Comparing minibinder designs against MutT4

The target is the bacterial mutator protein MutT4: MTRTHSDSDEFSAGGVVVRHFRGRPFICAVEPRAGVLALPKGHVEPGETPLEAAVREVREETGLTVEPLEEIGDTRYWYTRGGRKVSKRVVFFLCRYRSGALRDYDRSEVLGAQWLPLDEAPERLSYPGERKIAARARELVARQWPQEPCGR

The starting minibinder, our first reference, is: MADYDNSPQNKRADKKAEEFVKELDKKGITSKEGIKKALKKEIKKFKKDDKELYHDYVYAAYMEDQIKKGALSSEVLDFFAELAKELLQ

In silico complex, binder last:
């Protein structure tokens, strides 16, 4: 199986899910454990593309169905498991909200889910790499999320 | 492509949420307990499928109001996250 990228021990994908309220963009944030505010994400499984994994993980953690639009970027970080450092790479996609309710978030995966103002996300997300991803998402959304006609 | 945020259901929820936040200001309701009590009463007026939507728009309208007042904080975010868990179960 060759779906794992060779430059990290673990490879995950996630989504920045954008929904507008009163013309202002909000994103979906989750609480994977107490005191942590993060983007929804999880491991890319055998046979999945990172885009497919991002959509699946968003749905599994938050209950939301989304339309993936474009790759924002990735982040890398380390954690300790069994006395060893484990490297992790996460690729994030900008996604448009389509349907679903946050009350249907998976309580076995996360402690909570909420709509967070995108303008606040770069300051409020817990992980430095995810703060950078949110800042990039804010720039993309501010440049007029593609509103191109899809019916050509 | 359909714009989900402009559906009739969304527009109704948006309008009702705006009215709710304005009524909070008019009545001087600022405490977490007061807001929760008022929201619990209003959300009962909605059909099951519309309650989540209404709550989402109240959250957004209240957040906008707090930003305008310079009062947005993590406590506000946490408060509405707890409300969603409590009122929409």
């Amino acid at each position: 199986m060759t779906r794992t990228h060779s430059d990290s021990d673990e490879f995950s994908a996630g989504g920045v899910v954008v929904r507008h309220f009163r013309g202002r963009p909000f994103i979906c944030a989750v609480e994977p454990r107490a005191g942590v505010l993060a983007l929804p994400k999880g491991h890319v499984e055998p046979g999945e593309t990172p885009l497919e994994a991002a959509v699946r993980e968003v749905r599994e953690e938050t209950g939301l169905t989304v339309e993936p639009l474009e790759e924002i970027g990735d982040t890398r970080y380390w954690y300790t498991r069994g006395g060893r450092k484990v490297s992790k790479r996460v690729v994030f996609f900008l996604c448009r909200y389509r349907s679903g309710a946050l009350r249907d978030y998976d309580r076995s995966e996360v402690l909570g889910a909420q709509w967070l103002p995108l303008d606040e996300a770069p300051e409020r997300l817990s992980y430095p790499g995810e703060r950078k991803i949110a800042a990039r998402a804010r720039e993309l959304v501010a440049r007029q999320w593609p509103q191109e006609p899809c019916g050509r | 492509m359909a714009d989900y945020d402009n559906s009739p259901q969304n527009k109704r929820a948006d309008k009702k949420a705006e009215e709710f936040v304005k009524e909070l200001d008019k009545k001087g309701i600022t405490s977490k307990e007061g807001i929760k009590k008022a929201l619990k009463k209003e959300i009962k007026k909605f059909k099951k499928d519309d309650k989540e939507l209404y709550h989402d728009y109240v959250y957004a309208a209240y957040m906008e109001d707090q930003i305008k007042k310079g009062a947005l904080s993590s406590e506000v975010l946490d408060f509405f996250a707890e409300l969603a868990k409590e009122l929409l179960q």

All structures and outcomes here come from model predictions, not from experiments.

What's the call on A17E, L53W, Y59V and K85W together: keep, cut, or indifferent? Cut; predicted binding worsens. In the reference, binder Tyr59 rests against target Trp115 and hydrogen-bonds to its backbone. Valine has no hydroxyl to offer, but this design cannot be placed reliably on the target, and any of the four substitutions could be responsible.

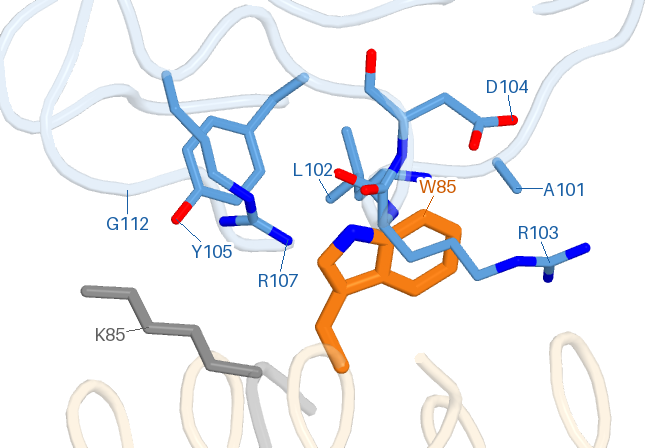
K85W overlaid on the reference pose near target Arg103 and Tyr105, with the old side chain gray, the new one orange and target residues blue. Throughout, dashed lines are the polar contacts of just the one model drawn; the text goes by what most predictions agree on, which may be fewer bonds.

If we make A2E, Y59R, A61G and L77V, do we lose affinity? Yes, predicted affinity falls, and no clear binding arrangement emerges. Binder Tyr59 again loses its ring, and Leu77, which lies against target Leu116, is shortened. Glycine may also loosen the binder's third helix.

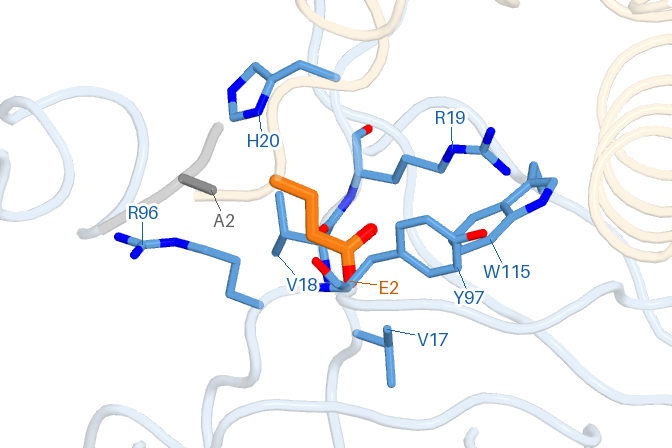
A2E overlaid on the reference pose, with target Arg19, His20 and Arg96.

Does a design with D56A, A61P, I67V and L77Y bind more tightly than the reference? No; modelled binding is weaker, and its placement is uncertain. Alanine cannot keep binder Asp56's salt bridge to target Arg19, and proline tends to break helices, so there are at least two plausible causes.

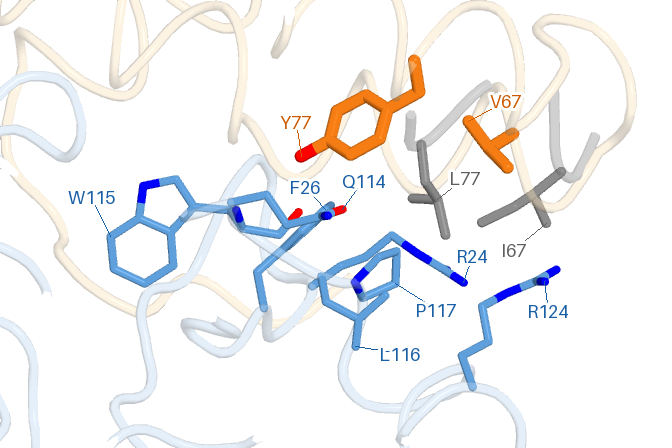
L77Y and I67V overlaid on the reference pose, with target Arg24, Leu116 and Arg124.

Is K85V alone a keep, a cut, or indifferent? A cut; computed binding worsens. Binder Lys85, on the fourth helix, only grazes target Tyr105 and Leu111. With no dependable structure for the new complex, those light contacts leave the loss unexplained.

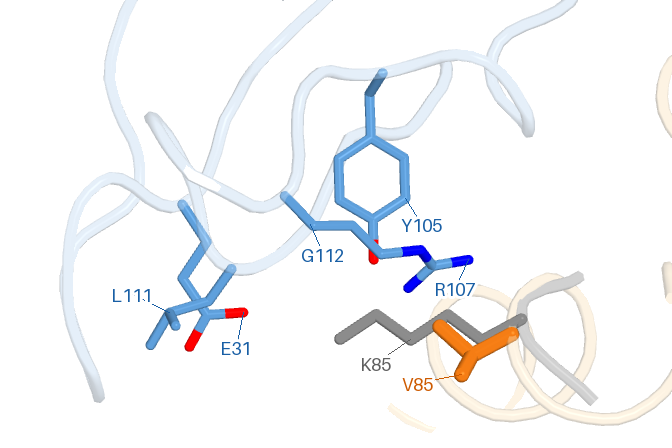
K85V with target Glu31, Tyr105 and Leu111.

Does A61R cost us affinity? No, predicted affinity is kept. The new arginine lies against target Arg22, adding contact but bringing like charges together. The binder shifts, its Glu18 loses a salt bridge to Arg22, and its Asp5 gains hydrogen bonds to the target backbone. These effects may cancel, and the reference stays.

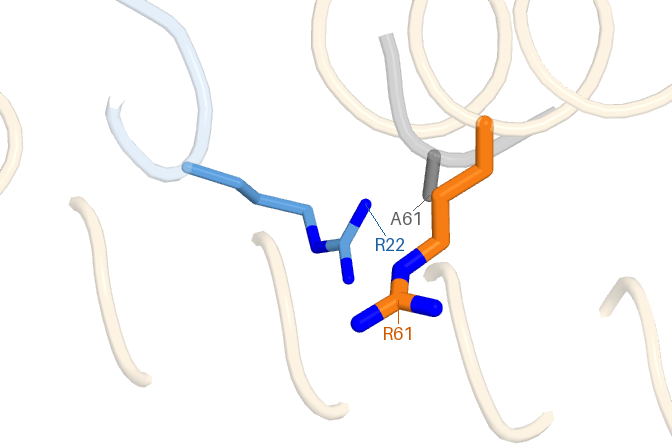
A61R with target Arg22.

Does the D14A design bind more tightly than the reference? No, modelled binding is essentially unchanged. Alanine still touches target Arg22 from the first helix but gives up the salt bridge. New links from binder Ser74 to target Arg124 and from binder Lys85 to target Glu31 may compensate.

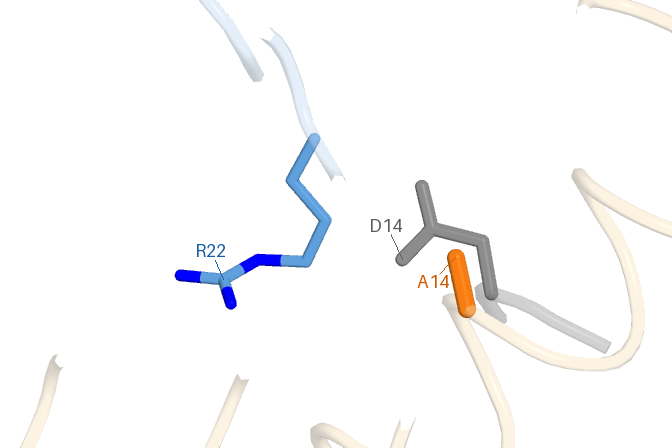
D14A with target Arg22.

How would you call A61Y: keep, cut, or indifferent? Cut; predicted binding worsens. Binder Ala61 just brushes target Arg22, and the tyrosine design finds no convincing fit. Since arginine is tolerated here, the trouble may be the rigid ring more than size alone.

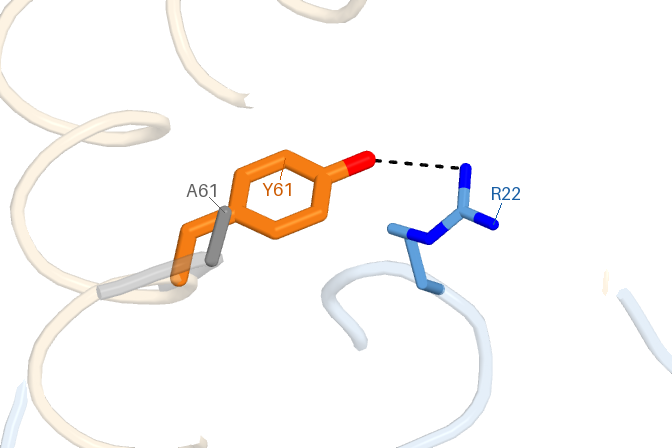
A61Y with target Arg22.

If we combine A60Y, A61Y, S74Q and K85V, do we lose affinity? Yes, computed affinity falls, with no reliable model of the complex. A61Y and K85V each hurt alone. Binder Ala60 sits against target Phe21 and Phe26, where tyrosine could be crowded, though this design cannot isolate that effect.

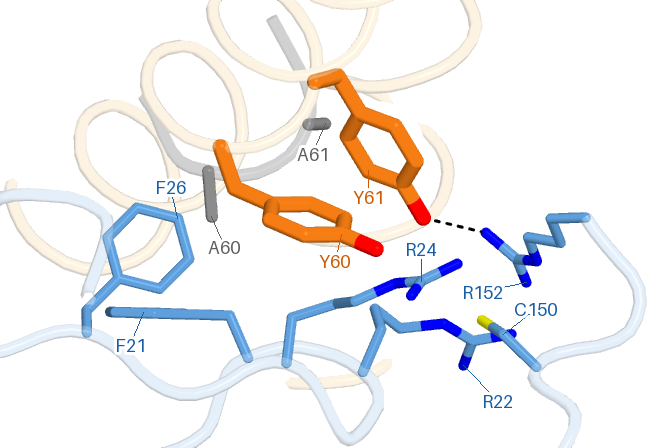
A60Y and A61Y with target Phe21, Arg22 and Phe26.

Do D5Y, E64L, S73T and A81S give tighter binding than the reference? No, predicted binding is about the same. Binder position 64 trades its salt bridge with target Arg22 for nonpolar contact with Phe26, perhaps an even exchange. The binder also shifts, and its Tyr59 loses the hydrogen bond to target Trp115. The starting design remains the reference.

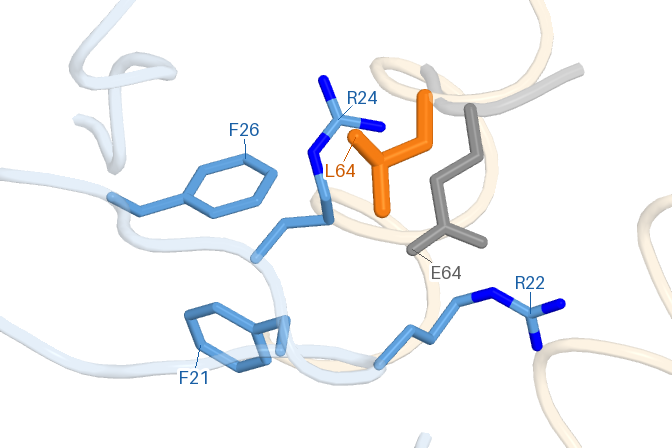
E64L with target Arg22, Arg24 and Phe26.

What's the call on E18D: keep, cut, or indifferent? Keep; predicted binding improves greatly, and this becomes the reference. The shorter acid on the first helix retains the salt bridge to target Arg22 without lying against it. The binder moves, bringing its Tyr4 against target Arg96 and Arg98, with a hydrogen bond to the latter, while salt bridges to target Arg19 and Arg103 disappear. The shorter reach may favor a better overall seating.

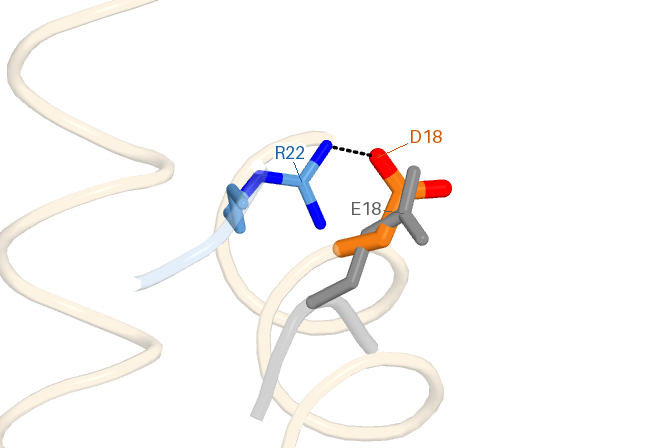
E18D with target Arg22.

If we now make Y4W, D56W, Y57W and L77Y, do we lose affinity? Yes, expected affinity falls. Binder Trp56 reaches target Phe21, Phe26 and Trp115, but position 4 leaves target Arg96 and Arg98. As the binder shifts, its Ala60 parts from target Phe26 and its Lys85 from target Glu31. The larger rings seem to win their contacts at the expense of others.

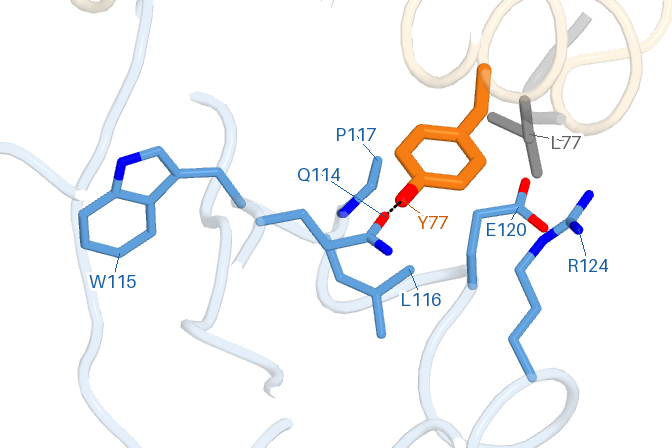
L77Y with target Gln114, Leu116, Pro117 and Arg124.

Does the D14E design bind more tightly than the reference? No; computed binding is weaker. Despite carrying the same charge, the longer side chain loses the salt bridge to target Arg22, and the binder shifts, taking its Tyr4 off target Arg96 and Arg98. Alanine is tolerated here in the starting design, so the repositioning may matter more than the bridge itself.

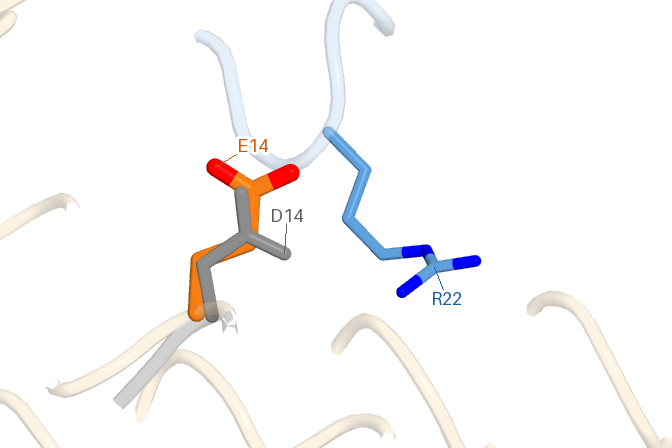
D14E with target Arg22.

Is L72E a keep, a cut, or indifferent? A cut; modelled binding worsens. Leu72, in a binder loop, only skims target Glu120, and glutamate makes no lasting contact. Repulsion between the acids may contribute, as may the more distant loss of contacts with target Arg98 and Pro117.

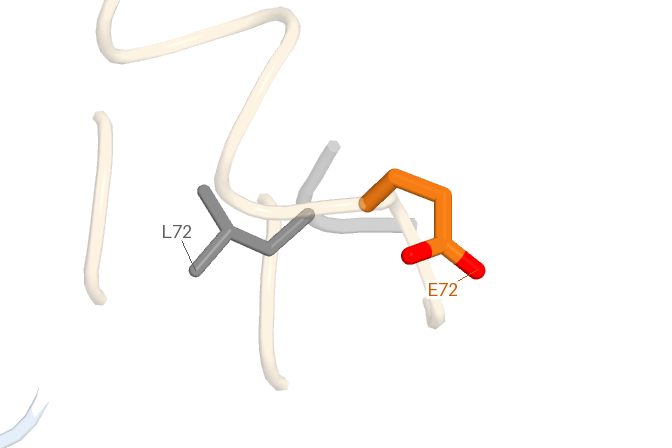
L72E with the old binder overlaid on the new pose and no target residue close enough to draw.

Does A81D cost us affinity? Yes, predicted affinity falls sharply, and the binder has no well-defined placement. Its Ala81, on the fourth helix, lightly touches target Gln114. A charged group may be costly here if the interface shields it from water.

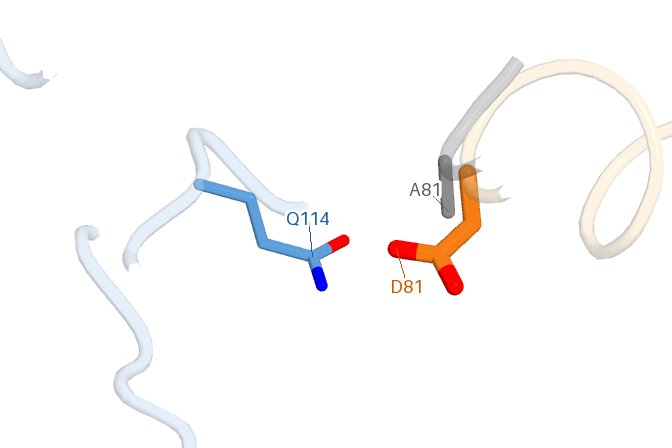
A81D overlaid on the reference pose, with target Gln114.

Do D14R, L53R, Y57R and A61E give tighter binding than the reference? No; modelled binding is far weaker, with no trustworthy structure for the complex. Binder Asp14 pairs with target Arg22, and binder Tyr57 covers target Phe21 and Arg22. Adding arginines opposite this already positive patch probably causes repulsion, although no single substitution can be blamed.

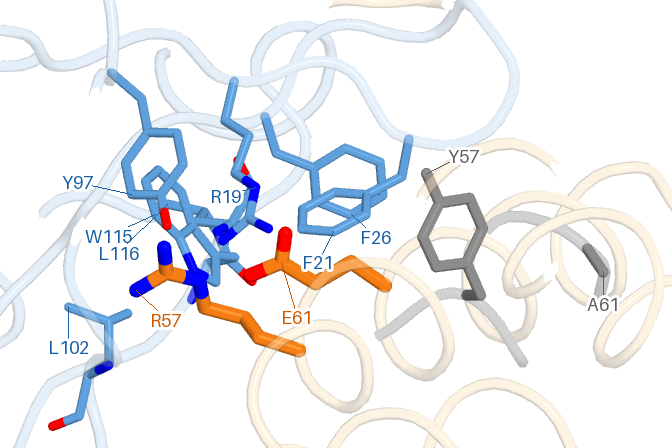
Y57R and A61E overlaid on the reference pose, with target Arg19, Phe21 and Phe26.

How would you call D5Q, D56L, L72N and L77I: keep, cut, or indifferent? Keep; computed binding improves greatly, and all four join the reference. Binder Leu56 meets target Phe21 and Trp115, where aspartate reaches only Phe21. Binder Ile77 adds target Leu116 and Pro117 to its contacts, while nearby Ser73 and Ser74 hydrogen-bond to target Glu120 and Arg124, respectively. Binder Gln5 and Asn72 make little or no contact, and Tyr4 loses its hydrogen bond. Better nonpolar packing is a likely explanation, but the credit belongs to the set.

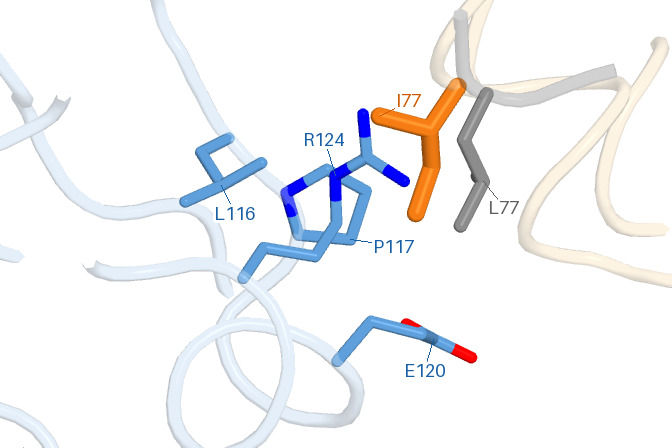
L77I with target Leu116, Pro117, Glu120 and Arg124.

If we make A60I, do we lose affinity? Yes, predicted affinity drops steeply. Binder Ala60 nestles among target Phe21, Arg22 and Phe26. Isoleucine keeps only the two rings, while binder Tyr59 loses target Pro117 and binder Ala61 loses target Arg22. The bulkier side chain probably props the third helix away from the surface.

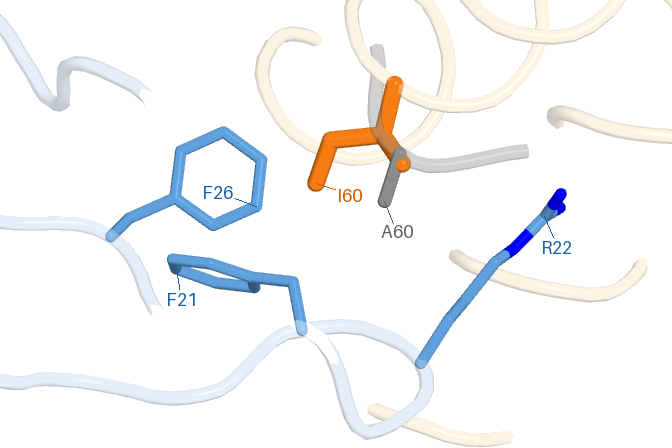
A60I with target Phe21, Arg22 and Phe26.

Does the A81S design bind more tightly than the reference? No, expected binding is essentially unchanged, so alanine stays. Serine makes the same glancing contact with target Gln114, suggesting that this spot accepts a small neutral side chain far more readily than aspartate.

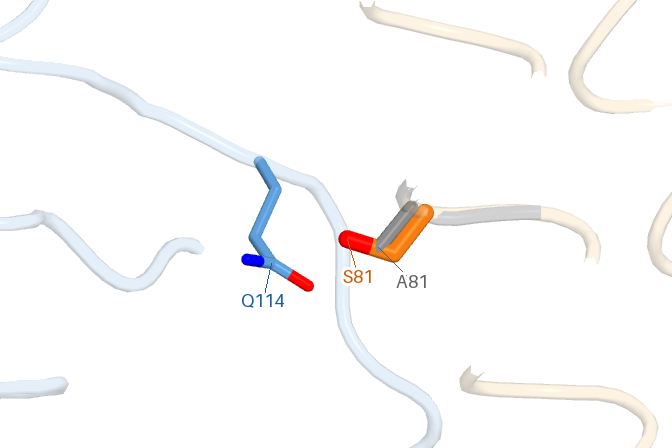
A81S with target Gln114.

The best design overall carries D5Q, E18D, D56L, L72N and L77I, and is predicted to bind far better than the start: MADYQNSPQNKRADKKADEFVKELDKKGITSKEGIKKALKKEIKKFKKDDKELYHLYVYAAYMEDQIKKGANSSEVIDFFAELAKELLQ

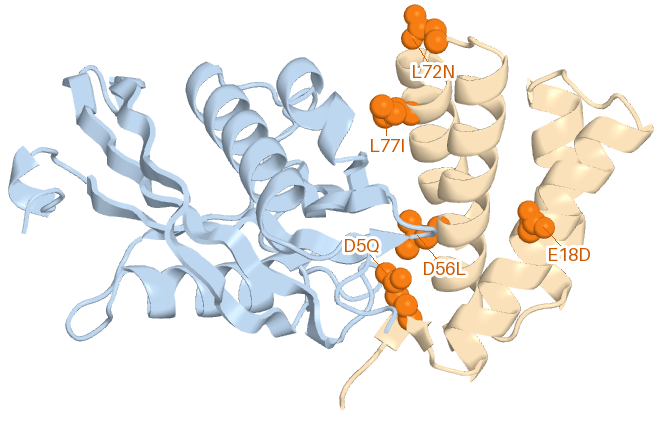
The final complex, with the target pale blue, the binder pale orange and side chains that differ from the start as orange spheres.

The predictions favor a binder that surrounds target Arg22 with acids: Asp14, Asp18 and Glu64, with aspartate preferred to glutamate at 14 and 18. Against the target's aromatic patch of Phe21, Phe26 and Trp115, they favor a close-fitting helix with a small alanine at 60, accompanied in the best design by Leu56, Tyr57 and Tyr59. On the next helix, binder Ile77 supplies nonpolar contact with target Leu116 and Pro117, and binder Ser73 and Ser74 supply hydrogen bonds. Binder Asp49, Asp78 and Lys85 pair with target Arg103, Arg124 and Glu31, respectively.

On the binder, the predictions argue against bulk at 60, tyrosine at 61, acids at 72 or 81, and valine at 85. More tentatively, they discourage adding several large rings at once or facing the target's arginines with more positive charge.